The target is a PEGA domain-containing protein from Pseudonocardiaceae.

Target sequence: MTEPTTTTNLEVEINYGQLYVYSVEPWADDPEGHNAVLRALDDAYDSGRFVGVSEGLIDFLSAVQWNFHAPMSVEVWEAEPPADEQNWDHVADVDLDVPDGSLKFEGSGGRPPIECTVPSGLYRVRLAGRGYNEARAGVEGMDSYRTQLWPRERPAQPETRKCWPGWLTGANRQ

Starting minibinder: MTQEEFVKMMGENKLYINLYHVYKKYLFFNGFSSSDEEAFERFKKAYEKLYKKYGDGDFPKMLEEIEKELN

Structure prediction before any mutation:
Amino acid sequence: MTEPTTTTNLEVEINYGQLYVYSVEPWADDPEGHNAVLRALDDAYDSGRFVGVSEGLIDFLSAVQWNFHAPMSVEVWEAEPPADEQNWDHVADVDLDVPDGSLKFEGSGGRPPIECTVPSGLYRVRLAGRGYNEARAGVEGMDSYRTQLWPRERPAQPETRKCWPGWLTGANRQ
Amino acid sequence: MTQEEFVKMMGENKLYINLYHVYKKYLFFNGFSSSDEEAFERFKKAYEKLYKKYGDGDFPKMLEEIEKELN
Repeated sequence: MTEPTTTTNLEVEINYGQLYVYSVEPWADDPEGHNAVLRALDDAYDSGRFVGVSEGLIDFLSAVQWNFHAPMSVEVWEAEPPADEQNWDHVADVDLDVPDGSLKFEGSGGRPPIECTVPSGLYRVRLAGRGYNEARAGVEGMDSYRTQLWPRERPAQPETRKCWPGWLTGANRQ
Repeated sequence: MTQEEFVKMMGENKLYINLYHVYKKYLFFNGFSSSDEEAFERFKKAYEKLYKKYGDGDFPKMLEEIEKELN
């Protein structure tokens, strides 16, 4: 397979280096005050993946602190797309169930999510981000993102296929 | 206030999600584990000081200043 079945272009909100990706809202079942986002943040940093998961929530980390109109391309594939991590700064694979055909992207700033309609299904999702070196250099608005979905055959753990070198070189700053 | 109590407070109010992220970034980029009590105390002191100055009126600015102080 060399092409996606569909491609949808939209704009998403990046706040405080976070992009939430989900289908069924993950916070409706948090009566103890444990926030699904806090658990996903723990997962992202403690694992060193810079992508975290909790209760149907994906927290995809970005080096960009703010972009309220970040380009996002959503691609639906019949099978796993060809690898192209060399074109991106951060690439991560995560399972996501989309039972109602609604894929949502939400920033941490409290604005409503941006919704994309995709076929209902059980997916493996490849999230990619770039423009991170420009953001570190103070050049705003250069980041862009991609989401690829394909039907998964088996559950798999979250995996970072490429981590932005800037996160790794900064981990033990003097 | 203990580290456990601090984390619980973050989960009780959506306003604090981004403060928790600032804390996780601080731990990660300084090489501190989540159980490092001294690292927590340093973060807590910065937060408490800057909350008095900004917290009720400008939470985003408070977060920016915490990151500046702890970098």

All structures and binding outcomes here are computed predictions, not measurements.

## Variant 1: F28V and F29M

On binder helix 2, F28 touches target Y45, F50 and A171, while F29 touches target W167 and G170. Would F28V with F29M be expected to raise or lower binding relative to the starting design?

Neither: predicted binding is about the same, so the starting design stays. V28 keeps only target Y45, and M29 meets target F50, suggesting that neither binder ring is essential.

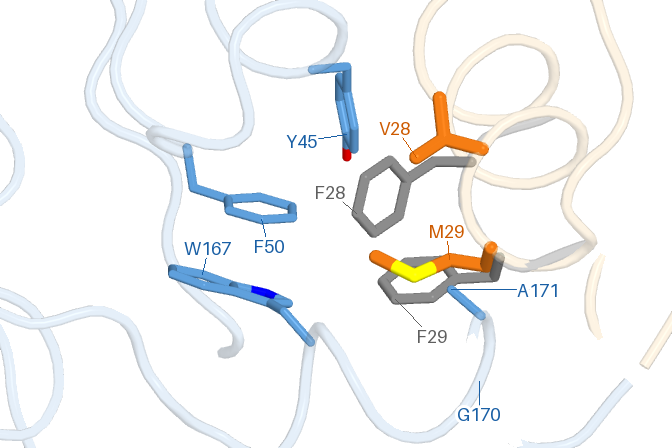
F28V and F29M near target Y45, F50 and W167, with old side chains gray, new ones orange and target residues blue. In every panel, a dashed line is a polar contact in that particular model; the text counts only contacts that most of the models share.

## Variant 2: K24F

Binder K24, on helix 2, lies against target D42 and Y45 and forms salt bridges with D42 and D46. How does K24F affect recognition of the target?

Predicted recognition suffers greatly. F24 still touches D42 and Y45, but an uncharged ring cannot form salt bridges, which probably explains the drop. Binder K25 also trades target Y45 for a hydrogen bond to Q65.

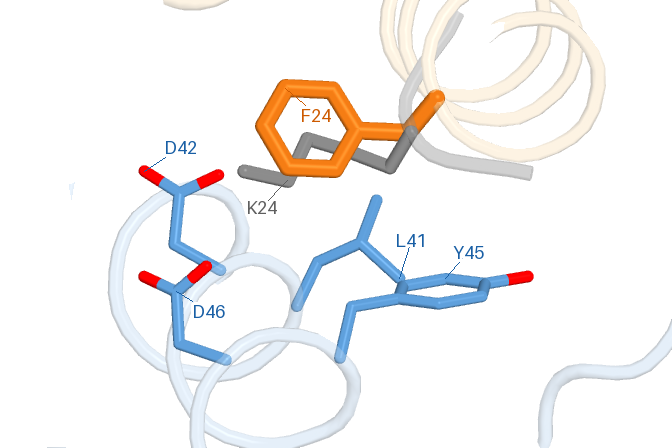
K24F beside target D42, Y45 and D46.

## Variant 3: K24N and F29V

Binder K24 pairs with target D42 and D46, and binder F29 rests on target W167 and G170. Is there any binding benefit from K24N with F29V?

None: the pair is a predicted liability. N24 touches only target Y45, and V29 makes no lasting contact. The missing salt bridges are a likely cause, though the two effects are not separated.

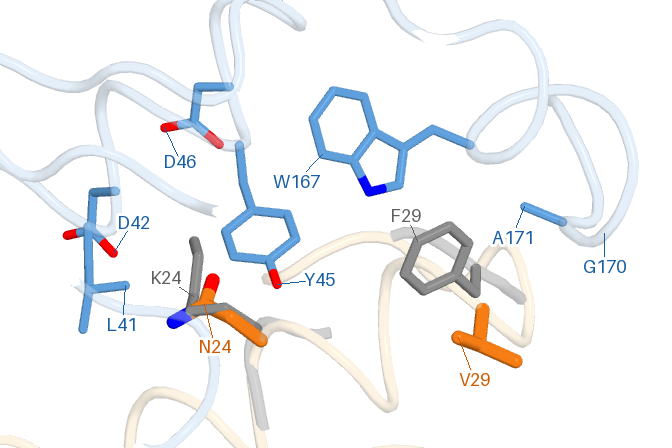
K24N and F29V with target D42, D46 and W167.

## Variant 4: H21W and K24H

Binder H21, one turn from the salt-bridging K24, touches target Q18 and L41 and hydrogen-bonds to Y45 and the Y16 backbone. Where does H21W with K24H land relative to the best design so far?

Below it in predicted binding. W21 reaches target Q65 but loses Y45, while H24 hydrogen-bonds to target D42 without either salt bridge. Added bulk apparently cannot replace the lost polar interactions, and either substitution could be responsible.

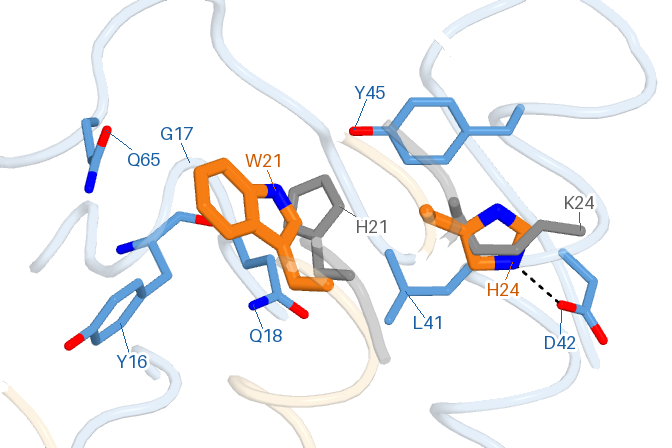
H21W and K24H among target Y16, D42, Y45 and Q65.

## Variant 5: F28I

Binder F28 sits against target Y45, F50 and A171. Would F28I bind any differently from the best design so far?

No, predicted binding is essentially unchanged, and the starting design remains. I28 retains target Y45, which binder F29 now touches too. A smaller hydrophobic side chain seems sufficient here.

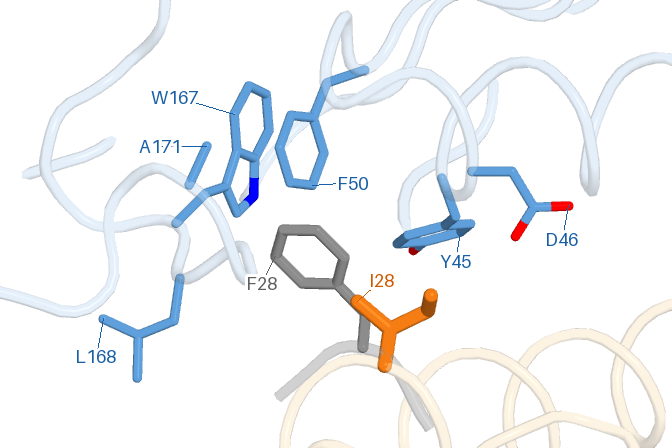
F28I near target Y45, F50 and A171.

## Variant 6: F29K

The ring of binder F29 contacts target W167 and G170. Does F29K disrupt association with the target?

No, modelled association improves, and F29K is carried forward. K29 only grazes target G170 and A171, while binder I17 gains target L38. The contacts offer no clear explanation, though lysine may suit a largely exposed position.

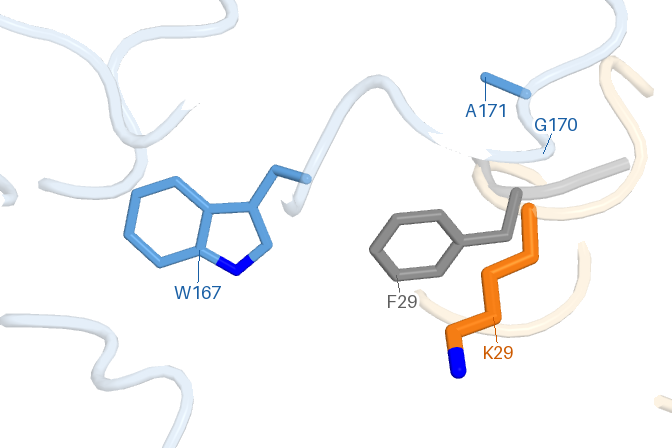
F29K beside target W167, G170 and A171.

## Variant 7: G11S

G11, on binder helix 1, shares a backbone hydrogen bond with target H34. Should G11S raise or lower binding relative to the best design so far?

Lower it, the prediction says. S11 keeps that bond, while binder M10 loses target L38. A side chain may fit poorly this close to the target, but the contacts do not establish the cause.

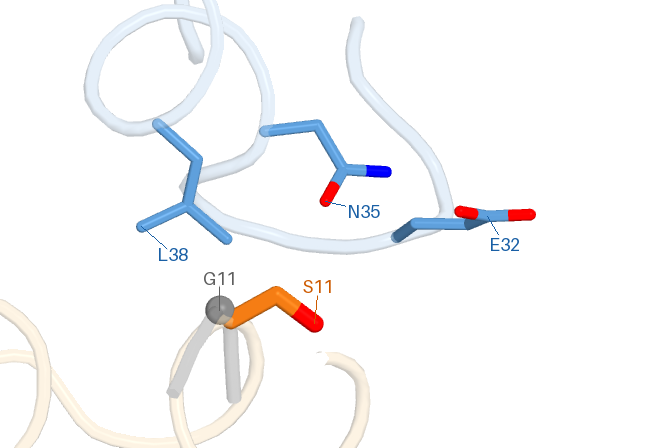
G11S near target E32, N35 and L38.

## Variant 8: K14R and H21N

On binder helix 2, K14 touches target H34 and forms a salt bridge with E106. Binder H21 hydrogen-bonds to target Y45 and the Y16 backbone. What do K14R and H21N together do to recognition?

Predicted recognition improves, and both are carried forward. R14 and N21 preserve those interactions, while binder I17 loses target L38. Similar chemistry in a different shape may fit better, but neither substitution can be credited alone.

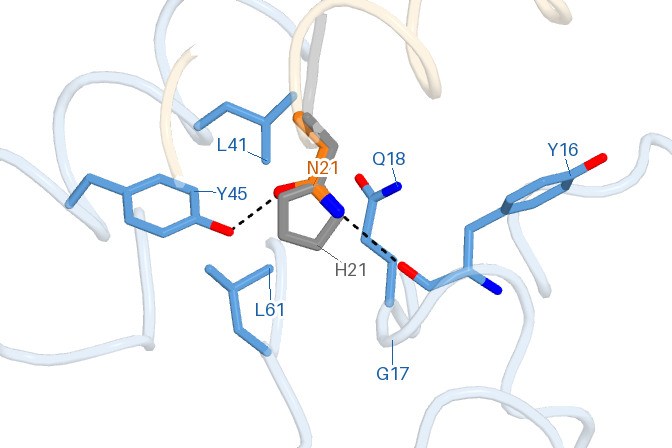
H21N among target Y16, Q18, L41 and Y45.

## Variant 9: G11L and P60I

Binder G11 bonds to the target's H34 backbone, and P60, on binder helix 4, touches target Y16 and W66. Does binding benefit from G11L with P60I?

No, the pair is predicted to harm it. I60 keeps proline's partners, while L11 meets target N35 and L38 but loses the H34 bond. Binder N18 also loses its bond to the target's S108 backbone. These losses may outweigh new contacts from binder V22 and E67 to target Y16.

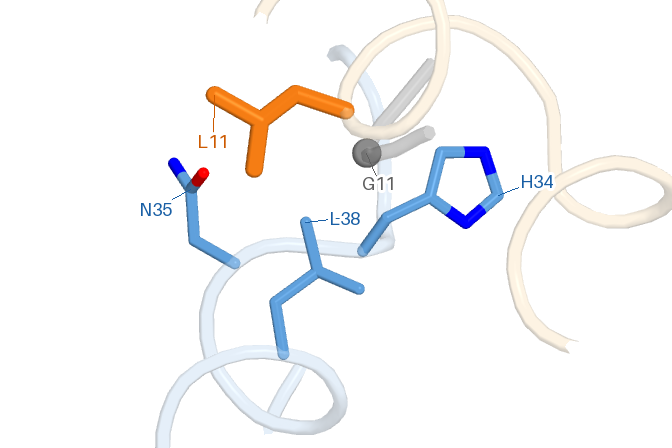
G11L beside target H34, N35 and L38.

## Variant 10: N18T

N18, on binder helix 2, touches target Y16 and hydrogen-bonds to Q18 and to both the side chain and backbone of S108. Where does N18T stand against the best design so far?

Far below it in predicted binding. T18 keeps the Y16 contact but none of the hydrogen bonds. Threonine probably lacks the reach and bonding geometry of asparagine's amide.

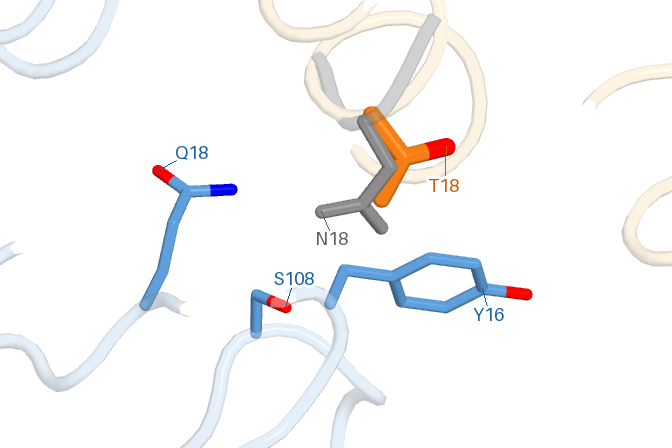
N18T with target Y16, Q18 and S108.

## Variant 11: F28K and F59Y

Binder F28 lies against target Y45 and F50, while F59, on binder helix 4, just brushes target Y16. Would F28K with F59Y change binding?

Yes, it is predicted to be much weaker. K28 keeps both partners and adds a hydrogen bond to the Y45 backbone, while Y59 has no persistent contact. A charge among aromatic rings may be costly, but the contacts do not explain so large a drop, and F59Y could contribute.

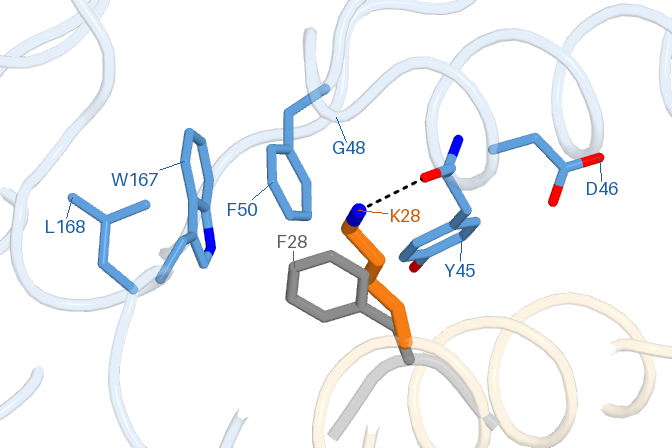
F28K near target Y45 and F50.

## Variant 12: R14E and F28R

Binder R14 touches target H34 and pairs with E106, and binder F28 contacts target Y45 and F50. Does R14E with F28R disrupt association?

Yes, modelled association is severely disrupted. The binder cannot be placed reliably, so its new contacts are unknown. Repulsion between binder E14 and target E106 is plausible, though F28R may also matter.

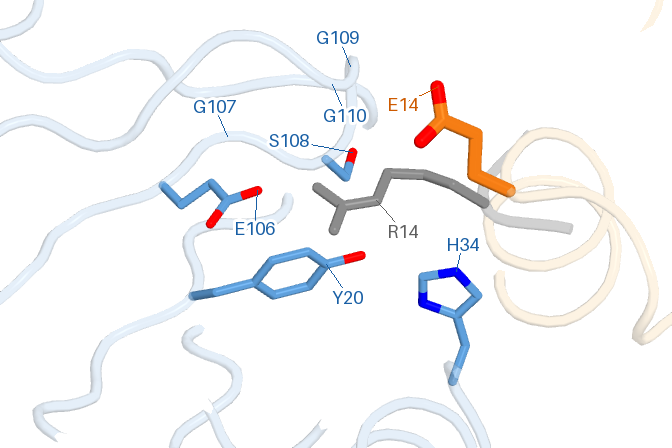
R14E, overlaid on the earlier design's pose, near target H34 and E106.

## Variant 13: R14D

Binder R14 offers a positive charge to target E106. Is R14D alone expected to raise or lower binding?

Lower it sharply, by prediction. D14 finds no stable partner on the target. Aspartate is short and negative, so it probably adds repulsion to the loss of the salt bridge.

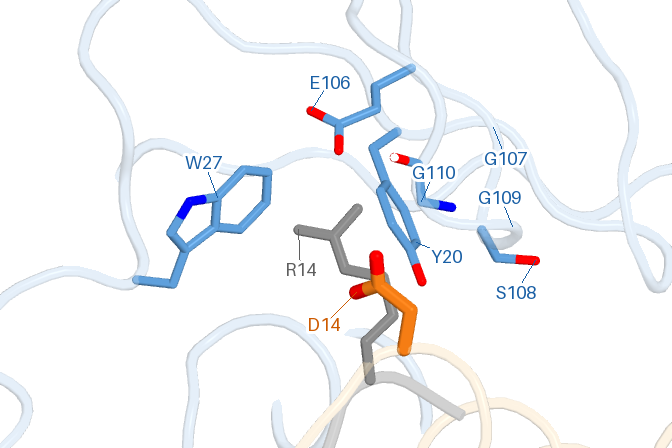
R14D near target E106, G107 and S108.

## Variant 14: R14F and F59Q

Binder R14 engages target H34 and E106, while binder F59 skims target Y16. How does recognition respond to R14F with F59Q?

Predicted recognition suffers. F14 lies along the target's S108, G109 and G110 loop, and Q59 makes no sustained contact. Losing the salt bridge is again a likely cause, although F59Q may share the blame.

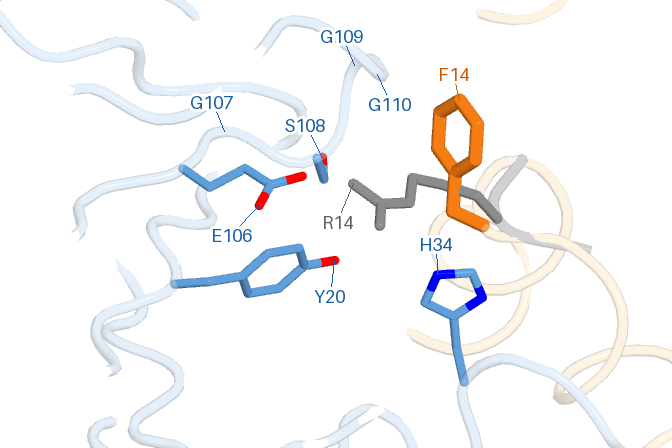
R14F beside target E106, S108, G109 and G110.

## Variant 15: I17V

I17, on binder helix 2, touches target H34 and V37. Is anything gained from I17V?

Yes, there is a predicted binding benefit, and I17V is kept. V17 nestles against target V37 and L38, binder F59 settles onto target Y16, and binder M10 loses target L38. The smaller side chain may let the binder seat better.

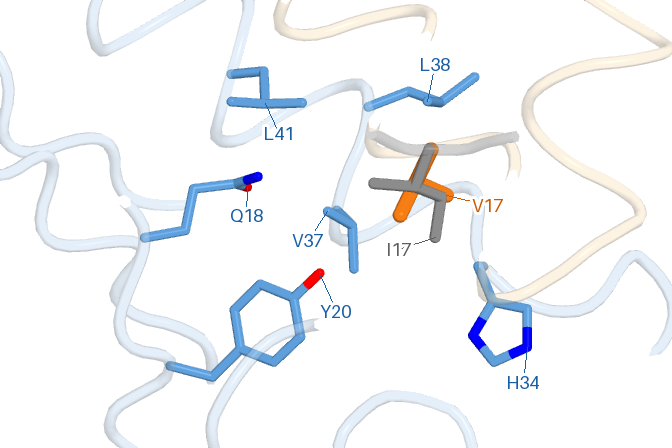
I17V with target H34, V37 and L38.

## What this target wants

The best design overall carries K14R, I17V, H21N and F29K. Its interface is confidently modelled, and its predicted binding is far better than the starting design's.

Final sequence: MTQEEFVKMMGENRLYVNLYNVYKKYLFKNGFSSSDEEAFERFKKAYEKLYKKYGDGDFPKMLEEIEKELN

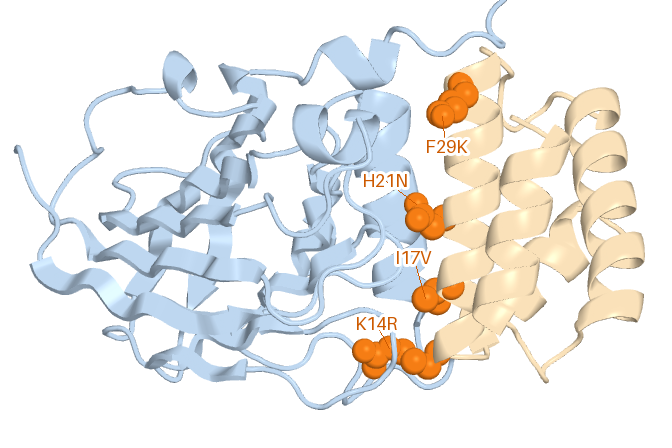
The final complex, with the target pale blue, the binder pale orange and side chains changed from the start as orange spheres.

Binder helix 2 carries most of the interface. The predictions favor positive side chains facing the target's acids: binder R14 for target E106, and binder K24 for target D42 and D46. They also favor hydrogen-bonding amides, with binder N18 meeting target Q18 and S108, and binder N21 meeting target Y16 and Y45.

For packing, they favor valine at binder position 17, against target V37 and L38, and accept smaller hydrophobic residues at position 28, against target Y45. Binder position 29 does better with lysine than with phenylalanine. Binder Y20, never varied, contacts target L38, L41 and D42, while helix 4 covers target Y16.

On the binder, the predictions argue against replacing G11, losing the N18 amide, or giving up the positive charge at position 14 or 24.